# Minibinder design against a Geobacter isomerase

The target is 1-(5-phosphoribosyl)-5-[(5-phosphoribosylamino)methylideneamino] imidazole-4-carboxamide isomerase from Geobacter sp.

Target sequence: MIIIPAIDLKNGCCVRLEQGLMEKDTVFNDDPGAQAVEWQRQGGEILHIVDLDGAFAGEPKNRSAIEAIVKSVTIPTQLGGGIRDIATIEAYLSLGIGRVIIGTAAQRNPAFVKEACAKFPGKIVVGIDAKNGMVAVQGWAEVTGITATELARQFEGDGVSAIIYTDISRDGMMQGPNIQATKALAEAIKIPVIASGGLSSLQDIENLIAIESSGVTGVITGKAIYSGAINLAEAIALTKKQR

Starting binder sequence: DEDERREFEELYRELRDSDDSDLFDDLLDALFFAFMSNGGDYALMVAVARQFLRRYEERRRRRRRR

Predicted structure:
Amino acid sequence: MIIIPAIDLKNGCCVRLEQGLMEKDTVFNDDPGAQAVEWQRQGGEILHIVDLDGAFAGEPKNRSAIEAIVKSVTIPTQLGGGIRDIATIEAYLSLGIGRVIIGTAAQRNPAFVKEACAKFPGKIVVGIDAKNGMVAVQGWAEVTGITATELARQFEGDGVSAIIYTDISRDGMMQGPNIQATKALAEAIKIPVIASGGLSSLQDIENLIAIESSGVTGVITGKAIYSGAINLAEAIALTKKQR
Amino acid sequence: DEDERREFEELYRELRDSDDSDLFDDLLDALFFAFMSNGGDYALMVAVARQFLRRYEERRRRRRRR
Repeated sequence: MIIIPAIDLKNGCCVRLEQGLMEKDTVFNDDPGAQAVEWQRQGGEILHIVDLDGAFAGEPKNRSAIEAIVKSVTIPTQLGGGIRDIATIEAYLSLGIGRVIIGTAAQRNPAFVKEACAKFPGKIVVGIDAKNGMVAVQGWAEVTGITATELARQFEGDGVSAIIYTDISRDGMMQGPNIQATKALAEAIKIPVIASGGLSSLQDIENLIAIESSGVTGVITGKAIYSGAINLAEAIALTKKQR
Repeated sequence: DEDERREFEELYRELRDSDDSDLFDDLLDALFFAFMSNGGDYALMVAVARQFLRRYEERRRRRRRR
């Protein structure tokens, strides 16, 4: 089980998104390169980067911060936010990002995913949002009649390298990963599944380790390690101990 | 919070029903990535949606000037 620490970028700084306060100064660290080094020092093997300004703009932002991260570490990086066309993928890869994450655009434009995989083999990851295994759209306000498994199989066929799966609780709010739904998805496809959404405790990590053999190979964590609710090095040590 | 849930639903519908479907798709993508590392709640959803409504109004003003 790989613990994947996150860095959320806004205005060139590492930010912690606080409840209801996104417009306030929530700067967690004004040195993204140093933050990346710290996650690597604690044992991070992959860095997850979100270009929040890029997601809002629909084009790359935070170029200097992204370059500082990539230059400062020796571990692979992955990045998402605002990826809707081939030019955007190329821009992020040219900054030294190892692979890109296509979000909800993948569902709305399947031809884009196929083209991206053909042009950038091995570099395309796709996210799927779901509620209890059913694809959820429109900001989790609506649940569709299509399963996450059906959608993931389409992306596997296109050459996608991994699926990041976010499943929300039955209340529509996240309280740890949905272990059963994540396992079911991983069993239905051959490419790696990365769990995300609401990791809150070492128990959640233990539950994910128990389904690693089903194809769940990683978990993304941000707020939990920013706030100190989970110590990143301790979480990584837990994955080594439970092998 | 019930008030935050109601506010999000109002903002969501306004953007969904707007004439700017690309911006609505960007909203959905921004929510996905913002929550991936942070978990989600209605306060965060409102904050993101408010930024996109601001962008919609700016883009609408530019189109009217042309």

All structures and binding effects here are model predictions, and experiments might show something different.

1. D25E/F33H gives a predicted loss against the starting binder, which remains the template. In the binder's second helix, D25 forms a salt bridge with target R108, and F33 lies against target V50, G80, G81, I101 and G103. The variant cannot be placed reliably on the target, so its contacts offer no explanation.

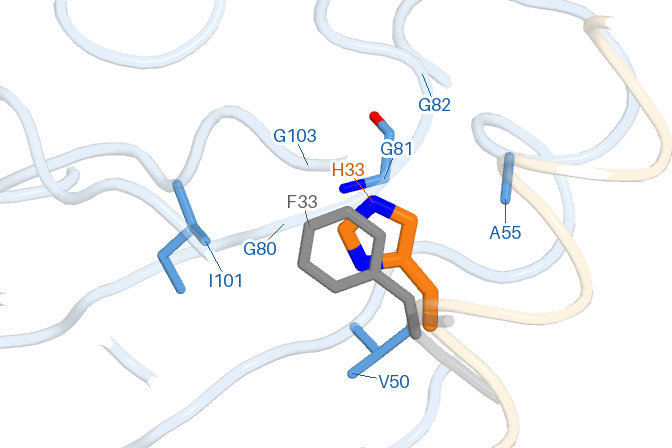
F33H near target V50, G80, G81 and I101, with the old side chain gray, the new one orange and target residues blue. Throughout, dashed lines are the polar contacts of just the one model drawn; the discussion ignores those that don't recur across predictions.

2. L28H/Y42I/R54K leaves predicted affinity about level and is not kept. Histidine retains the leucine's contact with target T104 but lets go of Q138. The other swaps give up packing against target M173 and a salt bridge to target E23, which suggests that neither interaction is essential.

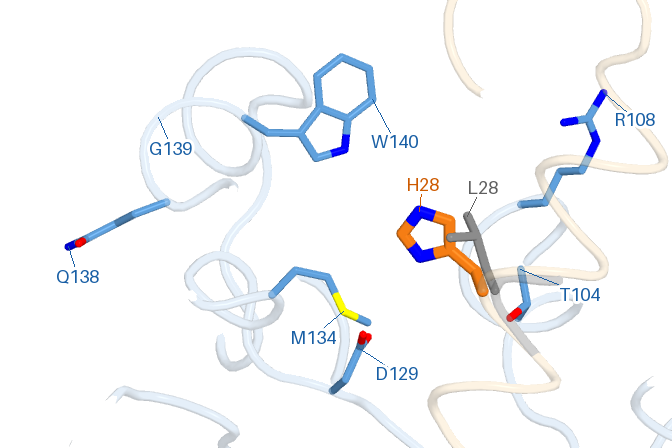
L28H beside target T104, R108 and Q138.

3. With D25E/D26N/S37T, predicted affinity increases, and this becomes the template. Binder E25 preserves the salt bridge to target R108. Binder N26 trades a salt bridge with target R84 for a hydrogen bond, and also rests against target F56 and bonds to its backbone. Binder T37 keeps the serine's hydrogen bond to target D8 while adding packing against target A6 and D8, plausibly through its extra methyl group. Either new fit could help, but the swaps are not tested separately.

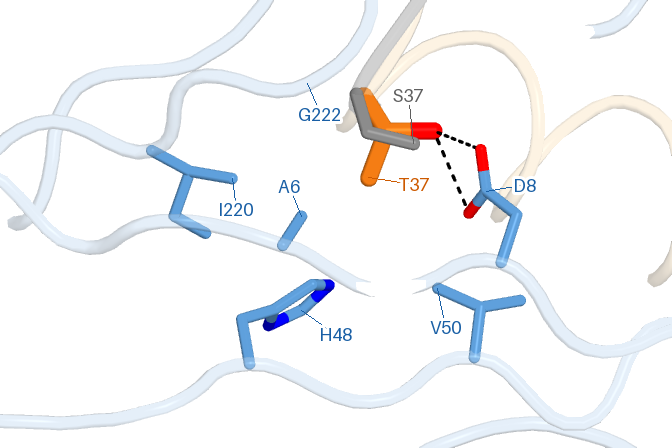
S37T with target A6, D8, H48 and V50.

4. F8L/R50M/Q51M brings a predicted loss. Binder M51 extends beyond target F56 to K10, L21 and M22, and binder M50 grazes target M22. In the first helix, L8 loses a faint contact with target G139, and binder Y12 stops packing against target Q138. The added hydrophobic contact may fail to offset that loosening, though no single swap can be blamed.

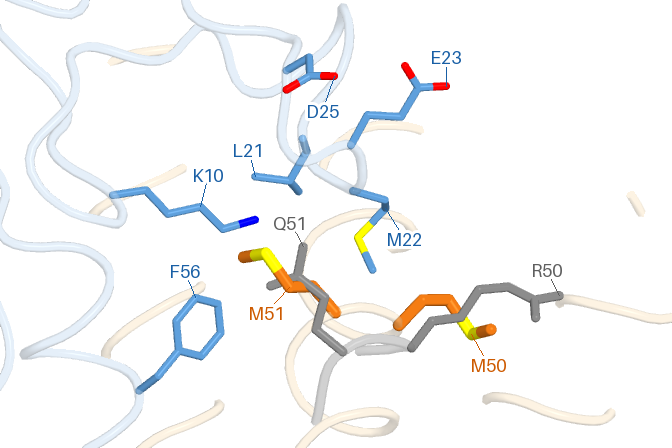
Q51M and R50M near target K10, L21, M22 and F56.

5. Predicted affinity holds steady with F32S/F33H/Y42W, and the template stays. Serine replaces the packing of binder F32 against target G103, T104, G127 and D129 with a hydrogen bond to D129. Binder H33 bonds to the backbone of target G81, while W42 maintains contact with target M173. The new polar bonds may compensate for the lost aromatic surface.

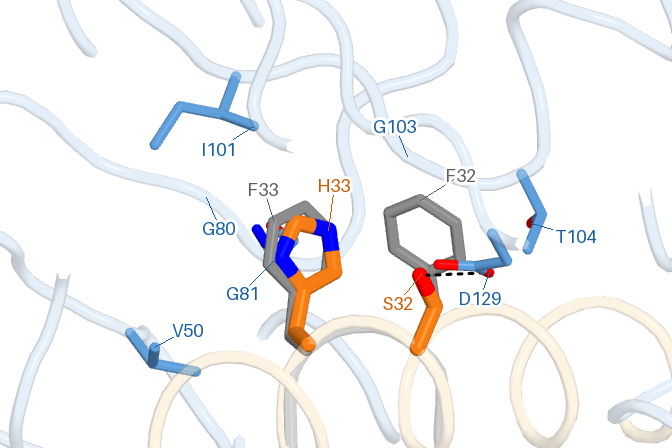
F33H and F32S among target G81, I101, T104 and D129.

6. F33H alone makes no appreciable predicted difference and is not adopted. Histidine still lies against target V50, G80 and G81, exchanging contact with I101 and G103 for a hydrogen bond to the G81 backbone. This variant contains both swaps from step 1, so the earlier loss seems to depend on the background, which then lacked binder N26 and T37.

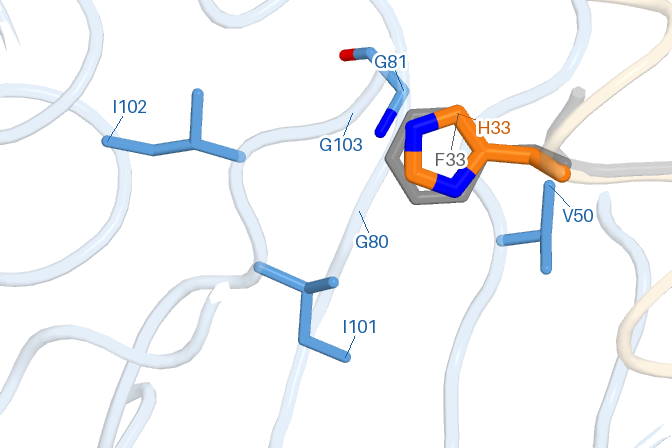
F33H beside target V50, G80, G81 and G103.

7. D29S/R50K/F52I is also neutral in predicted affinity, leaving the template in place. Binder D29 hydrogen-bonds to the backbone of target G82 and T104, whereas serine only brushes this area. Binder I52 still meets target F56, and position 50 stays out of steady contact. New packing elsewhere, including binder F35 against target I168, may make up for the missing bonds.

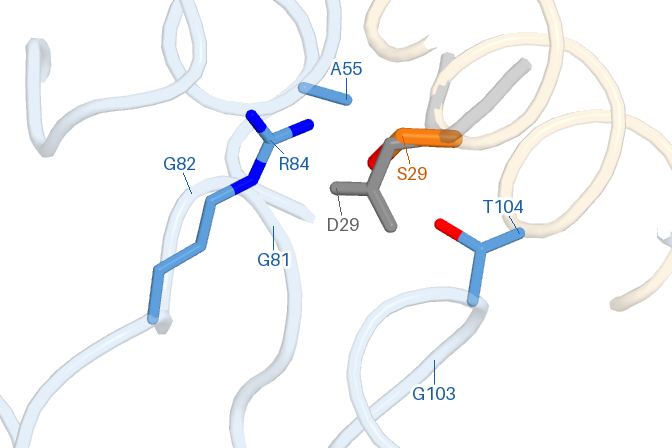
D29S near target G82, R84 and T104.

8. Predicted affinity decreases with D29Y/D41S. Tyrosine leans against target A55, G82 and R84 without the aspartate's hydrogen bonds, and neighboring binder F33 loses target G103. In the binder's loop, S41 drops a contact with target M174. Since serine at 29 is tolerated in step 7, bulk is a likelier problem than lost bonds alone, although the loop swap may contribute.

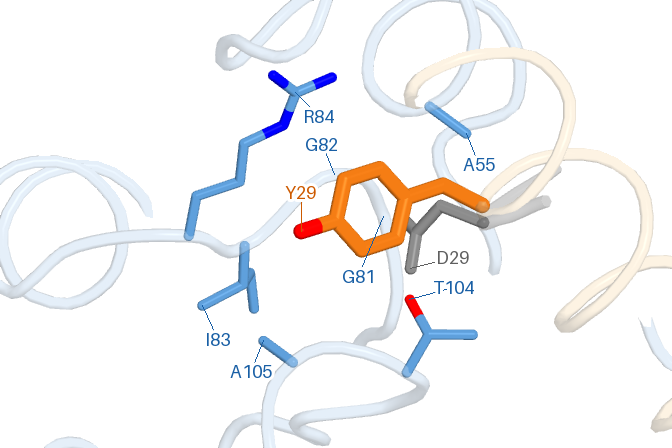
D29Y with target A55, G82, R84 and T104.

9. D22L/D29N/L31R produces a large predicted loss. In the template, binder D22 and L31 only skim target R84 and G139, respectively, while D29 bonds to the target backbone. The variant has no dependable modelled placement. Removing acidic groups and adding an arginine could be unfavorable near target R84 and R108, but that is conjecture.

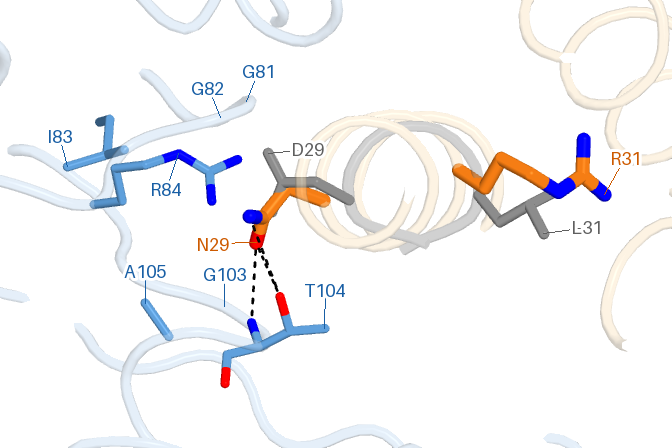
D29N and L31R with target G82, R84, G103 and T104.

10. D22E/A34V yields a predicted gain and is carried forward. Alanine at binder position 34 hardly reaches target L17, whereas valine settles against it. Binder L28 also regains target T104, and E22 makes no lasting contact. A better hydrophobic fit at 34 is the natural reading, though valine is never tested alone.

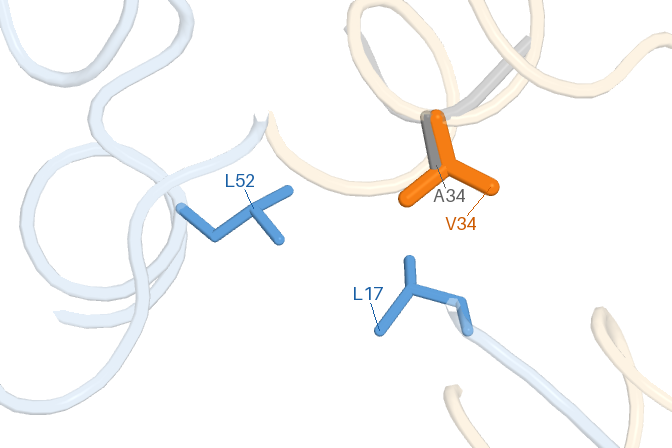
A34V beside target L17 and L52.

11. With T37H, predicted affinity decreases. Histidine keeps a hydrogen bond to target D8 and adds contact with target I220 and G222, but the backbone hydrogen bond to target K223 disappears. The ring probably needs more room than threonine and shifts the binder's main chain, so touching more residues need not mean fitting better.

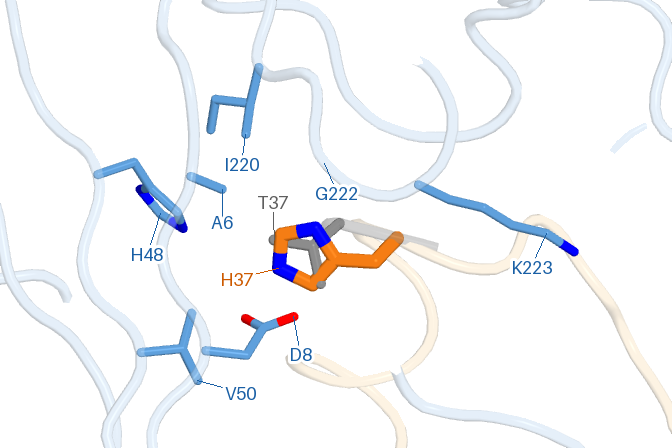
T37H among target D8, I220, G222 and K223.

12. Y12F leaves predicted affinity essentially unchanged and is set aside. Removing the hydroxyl removes a hydrogen bond to target Q138, while the ring stays against that residue and meets target G139 in place of A141. The bond appears to contribute little.

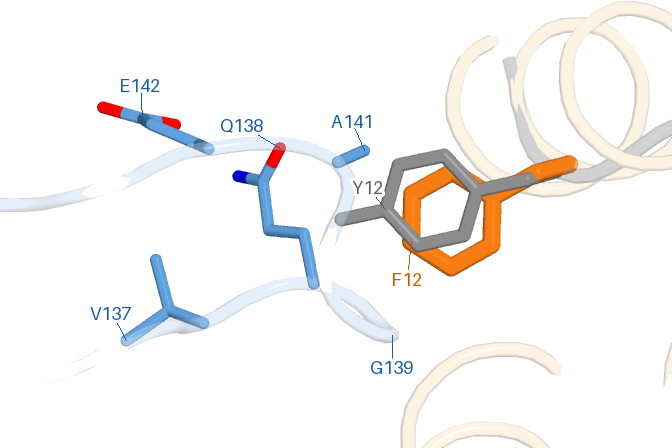
Y12F near target Q138, G139 and A141.

13. F8S/R16N/A43N results in a predicted loss. Binder S8 gains a hydrogen bond to the backbone of target G139, but the other swaps remove a salt bridge to target E142 and packing against target Q19. Binder Y12 also comes away from target Q138 and A141. A broadly looser first helix may explain the result.

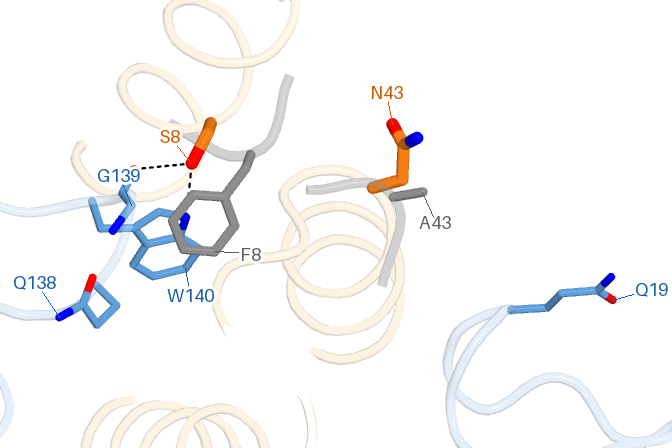
F8S and A43N with target Q19, Q138 and G139.

14. For L28D/L31Y/T37E, predicted affinity decreases. Binder D28 gains a salt bridge to target R108, and Y31 rests on target G139. However, binder E37 puts a negative charge beside target D8 and loses the threonine's hydrogen bonds to target D8 and K223. Repulsion plausibly outweighs the additions, and, as in step 11, a larger residue at 37 may fit poorly.

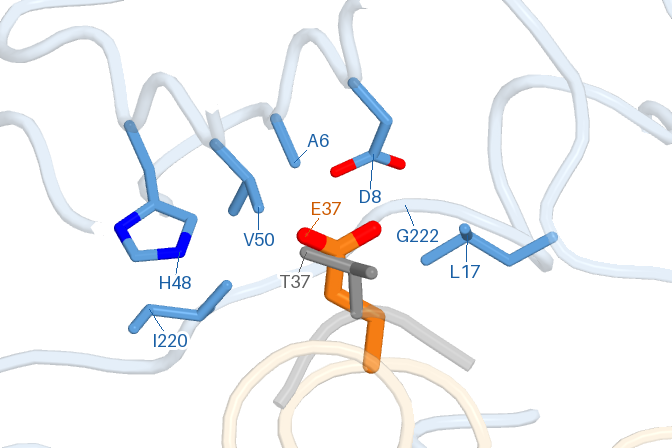
T37E beside target A6, D8 and G222.

15. Q51K gives neither a predicted gain nor a loss, so glutamine stays. Both side chains lie against target F56, which suggests that their carbon segments matter more here than their polar tips.

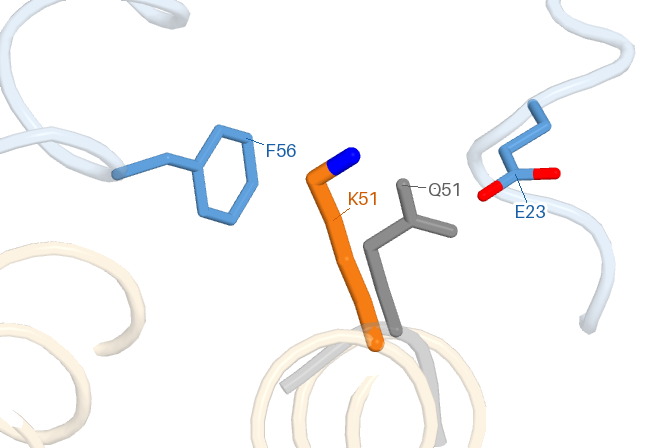
Q51K near target E23 and F56.

16. Predicted affinity increases with F32M, which joins the template. Methionine touches the same target residues as phenylalanine: G103, T104, G127 and D129. Nearby, the backbone of binder D29 gains a hydrogen bond to target T104, and binder A30 reaches target A55, although binder R16 loses its salt bridge to target E142. A flexible side chain may let the helix seat better while preserving packing that serine gives up in step 5.

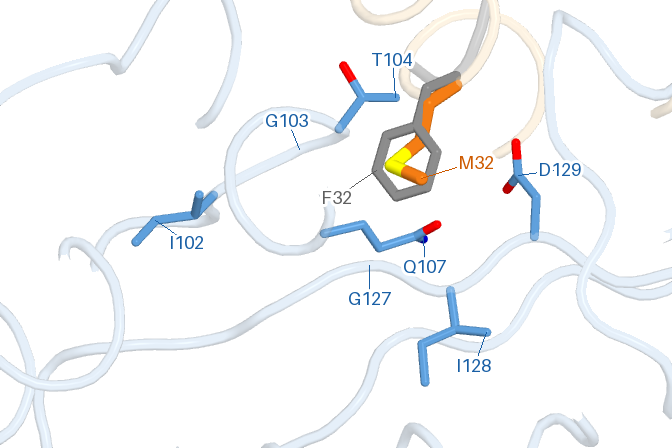
F32M among target G103, T104, G127 and D129.

17. L28A/N38Q leads to a predicted loss. Binder Q38 adds a hydrogen bond to target D8, while A28 contacts target Q138 instead of T104. The backbone bonds from binder D29 to target T104 and from binder M36 to target G197 both vanish. Poorer seating of the helix is a plausible cause, and either swap could be responsible.

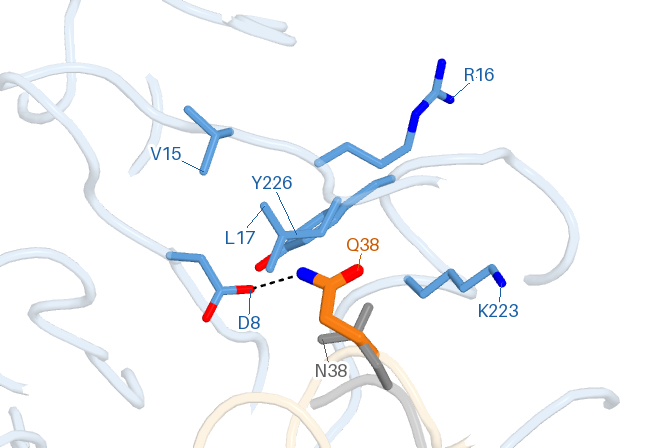
N38Q near target D8, L17 and K223.

The best design is the template from step 16. It carries D22E/D25E/D26N/F32M/A34V/S37T and shows a large predicted gain over the start, with a confidently modelled interface.

Final binder sequence: DEDERREFEELYRELRDSDDSELFENLLDALMFVFMTNGGDYALMVAVARQFLRRYEERRRRRRRR

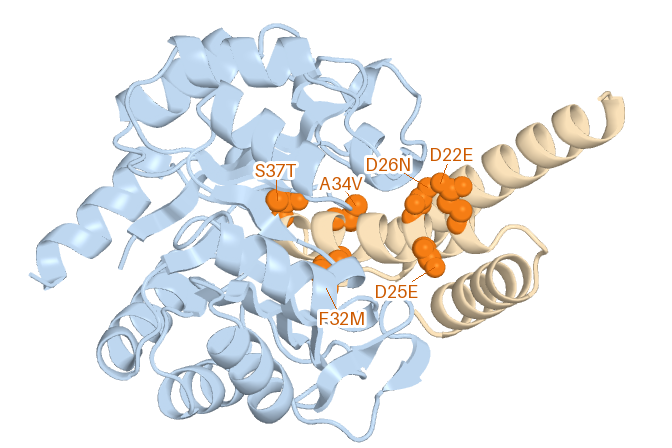
The final complex, with the target pale blue, the binder pale orange and side chains that differ from the start as orange spheres.

The predictions favor a closely seated second helix, supported by third-helix residues 48, 51, 52 and 55 around target F56. They prefer methionine to phenylalanine at binder position 32 and accept either phenylalanine or histidine at 33, against target G80 and G81. At 37 they favor a small hydrogen-bonding residue, such as threonine, facing target D8. Valine at 34 against target L17 and asparagine at 26 beside target F56 and R84 belong to favorable combinations, as does glutamate at 25 near target R108. Aspartate at 29 suits the backbone of target G82 and T104, though serine appears tolerable.

The clearest thing to avoid is a bulky residue at binder position 37. Combined swaps also caution against an acid there, tyrosine at 29, a shift toward positive charge along the second helix, and stripping several outer contacts at once. Positions 12, 42 and 54 look more forgiving, and added contacts tend to be disfavored when they come at the cost of the second helix's backbone hydrogen bonds to the target.